How does a small protein hold on to a surface where oily side chains lie among charged ones? That was the problem posed by this site on the ribonuclease VapC, where tryptophan, phenylalanine, leucine and methionine sat beside several arginines and an aspartate. Covering hydrocarbon is usually favorable, but taking water away from a charge has a price.

The target had this sequence: MTRVVVDASVAVKWFVPEELSPEARMFLAAEYELLAPDLLWAELGNALWKKHRRRELDPRTARRLLRDFSRIRIEYHASERWTETALDLAIRHGVTVYDGLYLALATGSGCRLVTADRRLHEACRKGPLRHLVDWVREIP

The starting design was a 64-residue helical minibinder: MKKRPSRNMLDFFRILVSNFIEENGGKVSFEELDKFLNTEYPLAYKIIKKYFKSSDDLFRFLLR

Here is the predicted structure of the unmutated complex.
């Protein structure tokens, strides 16, 4: 069982068809153990709300999708546990504290963060965090 | 013999199948489920099918 931290950019793609959804779904189909900070829930809600604002989702569908996400087994970690480390990472590497929570959990859990958020991947790709963050990709 | 699919893989497909059946009035044939999953989720569906003798066996398992 391979442990991996996932963020909202990957999780949204499981149930909401968009670019890279087939790649994101591989993390459900492979024998991964999924981790995330509990912030993930708020970020999923916000992603669905944004899609509703863009007229891509009606309210009933948005609520159903959030329930669907809750049925996927993810090992959630309290954000309070990781916030100091996240702040340090944010200061050192020029990312947000929110990004830092995912990065701190990945570091503390000895595993990698998988993202479909181009901004986050690009922010980490050229520096010391480059080995911590993977772009979402097809898994064999 | 290989392992069963992950719990998340099974739950993902249970969710997809439940939603499709509900959206289509509660009655859907296995042929319709197969077509739906092949069309909308071809890569993931190909993977989960490897664990079952047939798509019918998969659907019976998911719906029990």
């Amino acid at each position: 069982m391979t442990r991996v931290v996932v963020d909202a950019s990957v999780a949204v793609k499981w149930f909401v068809p968009e670019e890279l959804s087939p790649e994101a779904r591989m993390f459900l189909a492979a024998e991964y153990e999924l981790l995330a900070p509990d912030l993930l829930w708020a970020e999923l809600g916000n992603a669905l709300w944004k899609k509703h604002r863009r007229r891509e989702l009606d309210p009933r569908t948005a609520r159903r999708l959030l329930r669907d996400f809750s049925r996927i087994r993810i090992e959630y970690h309290a954000s309070e546990r990781w916030t100091e480390t996240a702040l340090d990472l944010a200061i050192r590497h020029g990312v947000t504290v929110y990004d830092g929570l995912y990065l701190a959990l990945a570091t503390g859990s000895g595993c990698r963060l998988v993202t479909a958020d181009r901004r986050l991947h690009e922010a980490c790709r050229k520096g010391p965090l480059r080995h911590l963050v993977d772009w979402v990709r097809e898994i064999p | 013999m290989k392992k069963r699919p992950s719990r998340n893989m099974l739950d993902f497909f249970r969710i997809l199948v439940s939603n499709f059946i509900e959206e289509n009035g509660g009655k859907v044939s296995f042929e319709e489920l197969d077509k739906f999953l092949n069309t909308e989720y071809p890569l993931a569906y190909k993977i989960i099918k490897k664990y079952f003798k047939s798509s019918d066996d998969l659907f019976r398992f998911l719906l029990r």

Its first helix made most of the contacts, with help from two loops and the third helix. All structures and binding outcomes here were computed, and none was measured. Each step edited the current lead, meaning the best binder so far, and was compared with it.

The first step was E23D, in the first helix, and the result was predicted to bind better. Glutamate had formed a salt bridge with the target's R64, and aspartate kept it with one methylene fewer. Elsewhere, the binder's R7 came to rest against the target's R73. A shorter side chain may lose less freedom on pairing, though the contacts did not settle the reason. This design became the current lead.

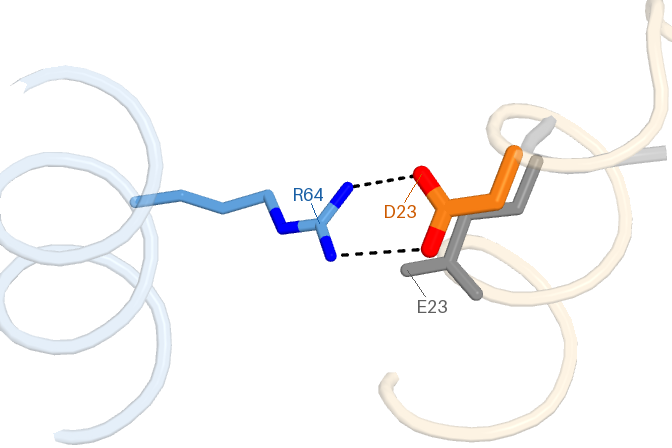
The E23D edit beside target R64, with the old side chain in gray, the new one in orange and the target's residues in blue. Each close-up shows one of several predicted models, with close polar atoms joined by dashes; the text goes by what most predictions agree on, which may be fewer bonds.

One helical turn away came N19D, which left predicted binding about the same. Asparagine had leaned on the target's R64 and hydrogen-bonded to its D68. Aspartate added a salt bridge to R64 but replaced that hydrogen bond with two neighboring negative charges, and the binder's M9 lost a backbone hydrogen bond to target L28. Gain and loss plausibly cancelled, and the edit was not kept.

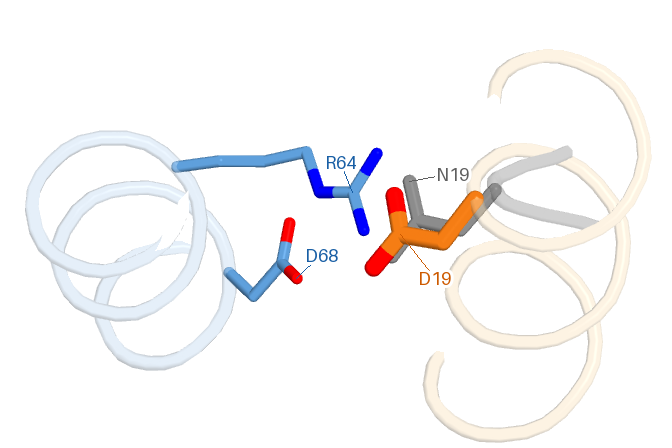
N19D with the target's R64 and D68.

With R7F+F12L+N19D+I47E, the design was predicted to bind far worse. In the current lead, R7 had touched target R73, I47 had touched target M26, and F12 had nestled among the target's W14, F15, R25 and L28. The variant could not be placed reliably, so its contacts were unknown. Losing the aromatic ring at position 12 or putting a charge beside methionine might have hurt, but no single edit could be blamed.

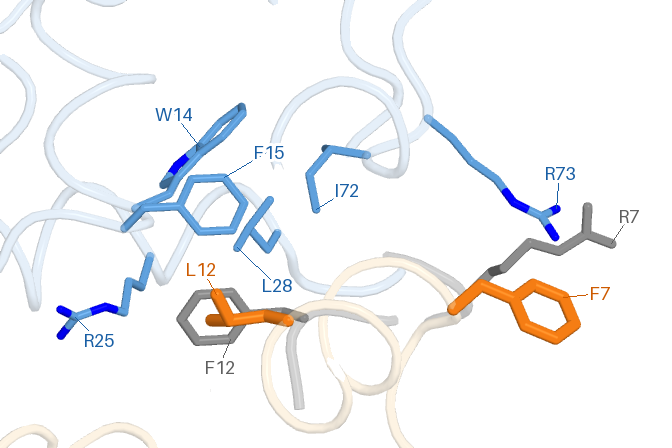
F12L and R7F among target residues W14, F15, R25, L28, I72 and R73.

Next was N19L alone, and predicted binding became far worse, with no trustworthy bound arrangement. Leucine is close to asparagine in size, but cannot make its hydrogen bond to target D68, or offer target R64 a salt bridge as aspartate had. The likely lesson was that a position between two charges needed a polar group.

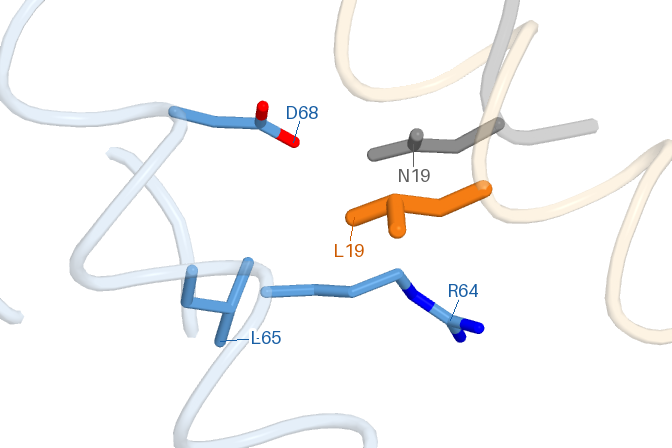
N19L near R64, L65 and D68 of the target.

The combination R7V+N8K+L43A+I47L was also predicted to bind far worse. V7 still met target R73 and L47 still met target M26, while A43 gave up only a glancing contact with target P22. The binder's N8, however, had hydrogen-bonded to the backbone of target R73, whereas lysine reached the backbone of target A29 and Y32. The bond between binder M9 and target L28 also disappeared. That rearrangement was a reasonable suspect, though this step did not isolate it.

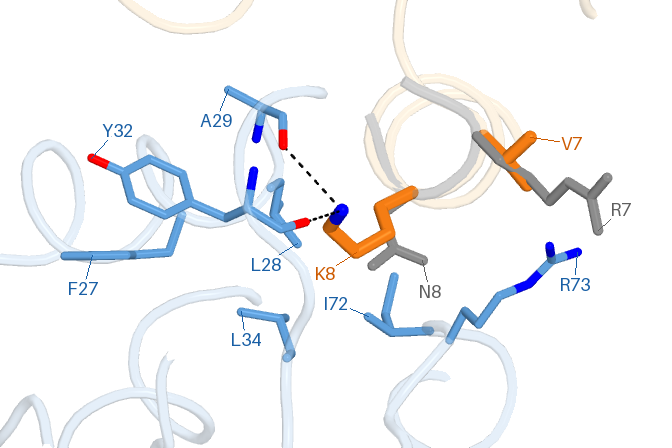
N8K and R7V with target residues including L28, A29, Y32, L34 and R73.

R7Q made little difference to predicted binding. The binder's arginine had sat against the target's R73, positive beside positive. Glutamine preserved the contact without the repulsion, and binder D11 gained a salt bridge to R73. Those favorable-looking contacts did not explain the flat result, and the current lead stayed.

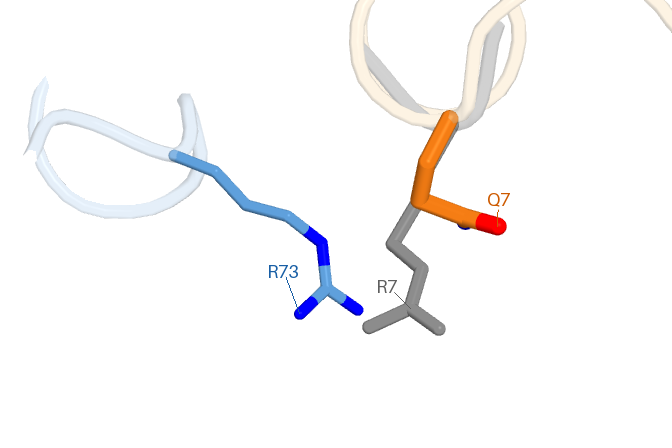
R7Q next to the target's R73.

After R14K, the design was again expected to bind about as well. Arginine had no consistent partner on the target, and lysine only grazed its R71. Exchanging one positive side chain for another at the margin probably changed little, and R14 remained.

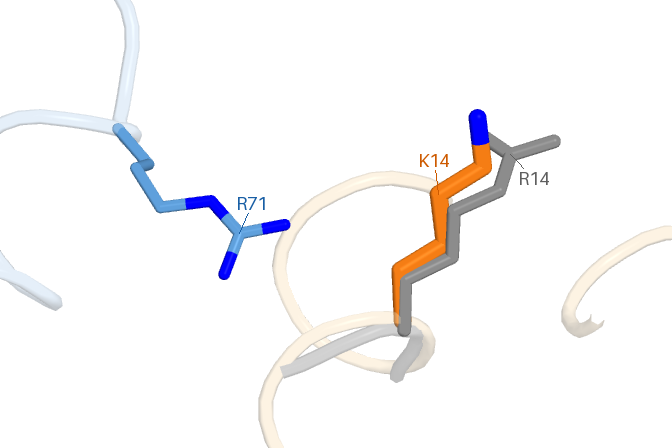
R14K and the target's R71.

The charge reversal E22R was predicted to bind worse. Glutamate had formed a salt bridge with target R64, and arginine put a second positive charge there instead. Turning attraction into repulsion was the natural explanation.

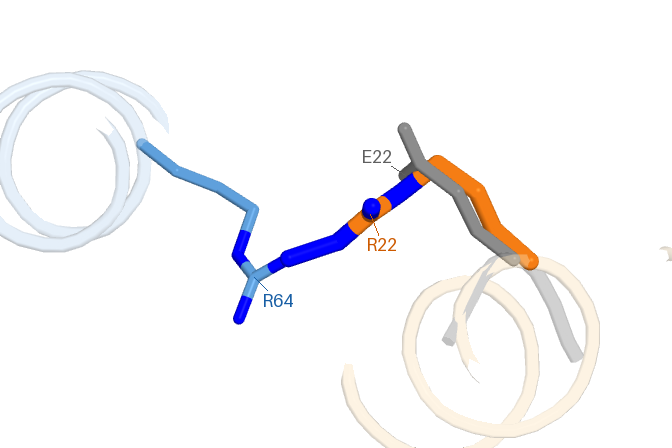
E22R alongside target R64.

Then came N8Q, for which the prediction was worse binding. Glutamine carries the same amide as asparagine, one methylene farther out. It still touched target L28, but its hydrogen bond went to the backbone of target Y32 instead of R73, and binder E22 lost its salt bridge to target R64. As with lysine, extra reach seemed to lead the side chain to a less useful partner.

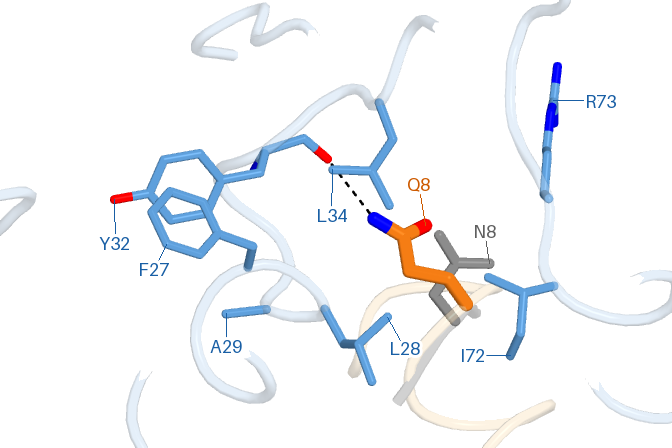
N8Q amid target residues including L28, Y32 and R73.

A step combining N8E+M9Y+D11E+N19Y gave a design predicted to bind far worse. Previously, N8 and M9 had hydrogen-bonded to the target's backbone, D11 had brushed its R71 and R73, and N19 had bonded to its D68. No dependable model of the new complex emerged. Positions 8 and 19 had each been sensitive alone, but the loss could not be divided among these edits.

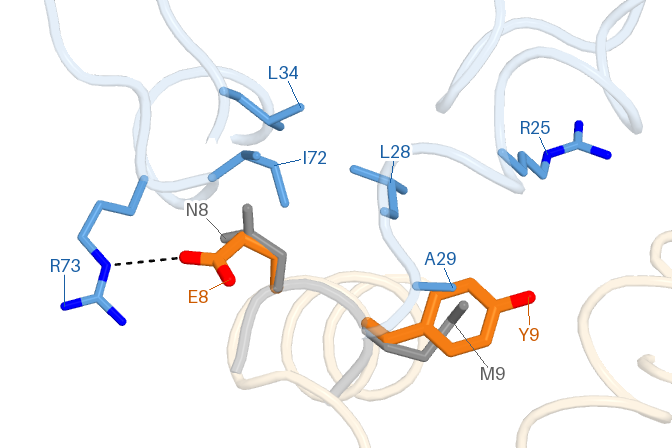
N8E and M9Y with the target's R25, L28, A29, L34, I72 and R73.

In the third helix, A44V led to better predicted binding. Alanine had scarcely reached target M26, while valine settled against target R25. Arginine has a hydrocarbon stem beneath its charged tip, and valine's added methyl groups probably filled spare room beside it. The design carrying E23D+A44V became the current lead.

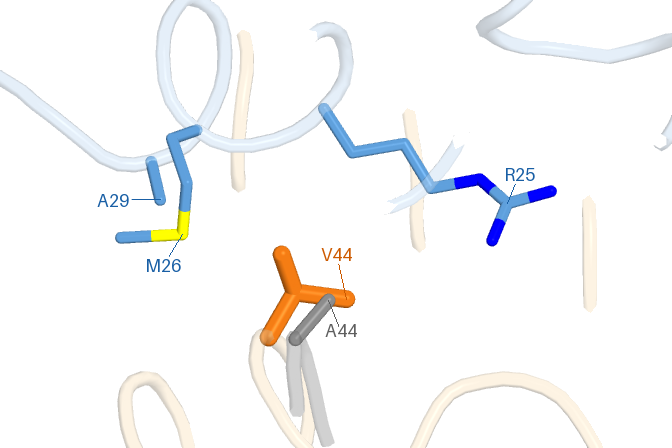
A44V facing target R25, M26 and A29.

Back in the first helix, the I15T variant was predicted to bind worse. Threonine touched the same target residues as isoleucine, namely F15, D68 and R71, but being smaller and more polar, it presumably covered them less well. Binder L16 and V44 gained contacts with target F15 and M26, respectively, while binder E22 lost salt bridges to target R60 and R64, which may also have mattered.

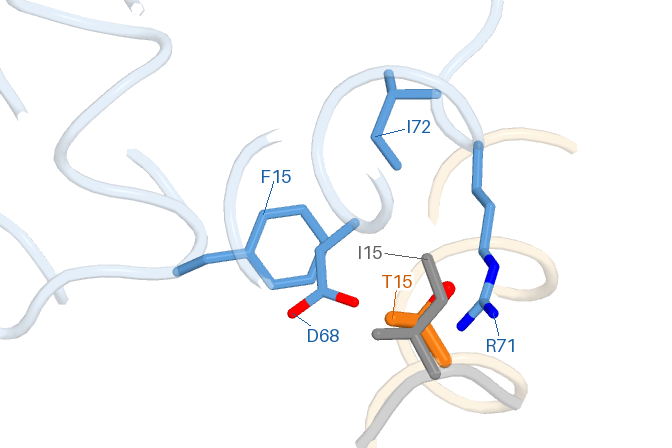
I15T against the target's F15, D68, R71 and I72.

For N8W, predicted binding was far worse. Asparagine's hydrogen bond to the backbone of target R73 vanished, and the binder was modelled in a different placement, with tryptophan lying among the target's L89, H93, L103, L129 and L132 and bonding to its T107. The bulky ring probably did not fit the original site, and its new neighbors did not make up for that.

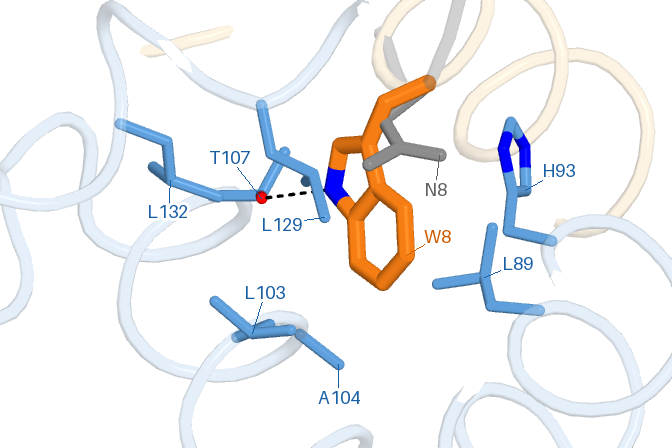
N8W, with the old binder overlaid on the new placement, near target residues including L89, H93, L103, T107, L129 and L132.

F12S produced a design expected to bind far worse. Phenylalanine had spanned the target's W14, F15, R25 and L28, and serine reached only F15. A small hydroxyl side chain cannot replace a broad nonpolar ring, so the edit most likely left the hydrophobic center of the site poorly covered.

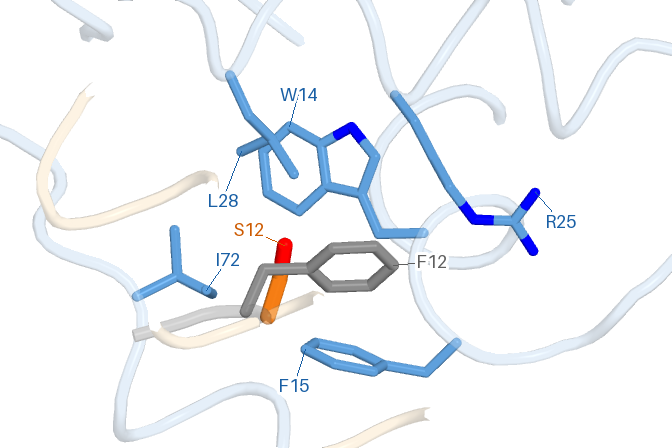
F12S among target W14, F15, R25, L28 and I72.

Taken together, D23E+L43K+V44A+S55K were predicted to make binding far worse. E23 now barely reached target R64, A44 traded contact with target R25 for a light touch on M26, and binder E22 lost its bridge to R64, although binder M9 gained contact with target L28. K43 only skimmed the target, and position 55 still had no regular partner. Undoing both earlier gains was a plausible cause, but the added lysines could also have contributed against so positive a site.

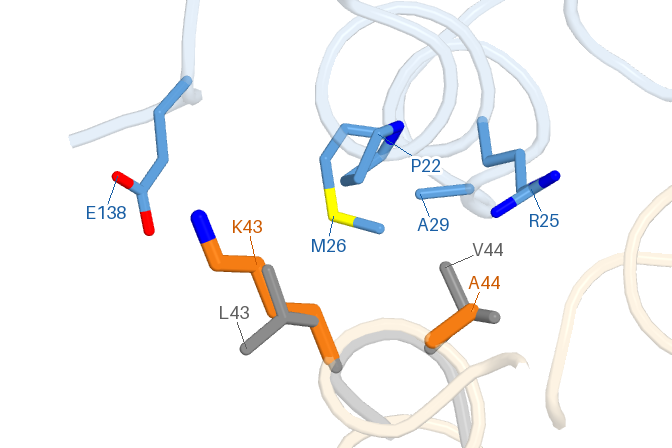
L43K and V44A with target residues including P22, R25, M26 and A29.

With M9L+N19D+E40N+L43K, the design was predicted to bind better. L9 kept methionine's backbone hydrogen bond to target L28 and its contact with target A29, and also packed against L28. D19 again exchanged a hydrogen bond with target D68 for a salt bridge with target R64, at the price of lying near a like charge. Positions 40 and 43 remained in faint contact with target R25 and P22, respectively. Leucine's fit was an appealing explanation, since N19D had been neutral in an earlier background, but M9L was never tested alone. All four edits were carried forward.

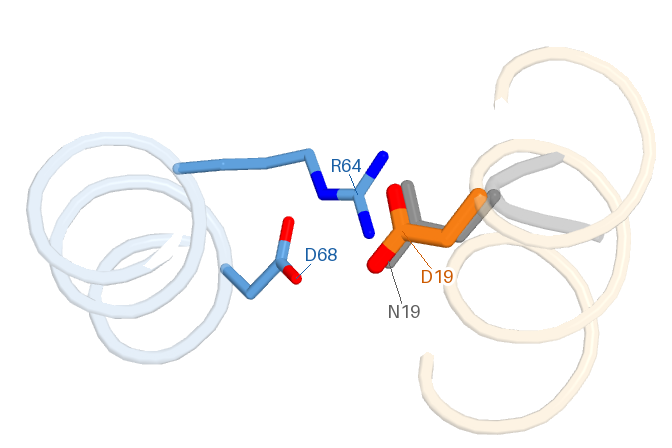
N19D beside target residues R64 and D68.

That design was the best overall, differing from the start by M9L+N19D+E23D+E40N+L43K+A44V. It was predicted to bind far better than the starting binder, and its interface was modelled with confidence.

Its sequence was: MKKRPSRNLLDFFRILVSDFIEDNGGKVSFEELDKFLNTNYPKVYKIIKKYFKSSDDLFRFLLR

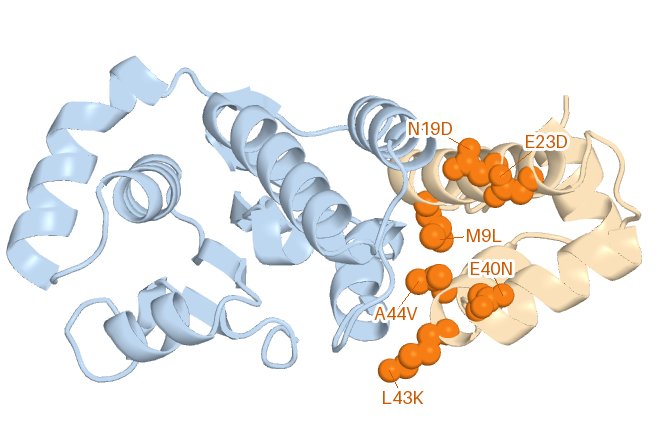
The whole final complex, with the target in pale blue, the binder in pale orange and the side chains that differ from the start as orange spheres.

So what did this target want from a binder? At the center, the predictions favored nonpolar bulk, with the binder's aromatic F12 across target W14, F15, R25 and L28, and its I15 against target F15. Around them, binder L9, Y41, V44 and I47 covered the target helix from R25 to A29. At one end of the first helix, they favored the short amide of N8, bonded to the backbone of target R73. At the other, they favored acids facing the target's arginines, with E22 paired to R60 and R64 and D23 to R64, and either asparagine or aspartate at binder position 19.

Binder positions 7 and 14 tolerated the polar replacements tried singly. The changes to avoid, by these predictions, were a longer or bulkier side chain at 8, a small polar one at 12 or 15, a nonpolar one such as leucine at 19, and a positive charge at 22.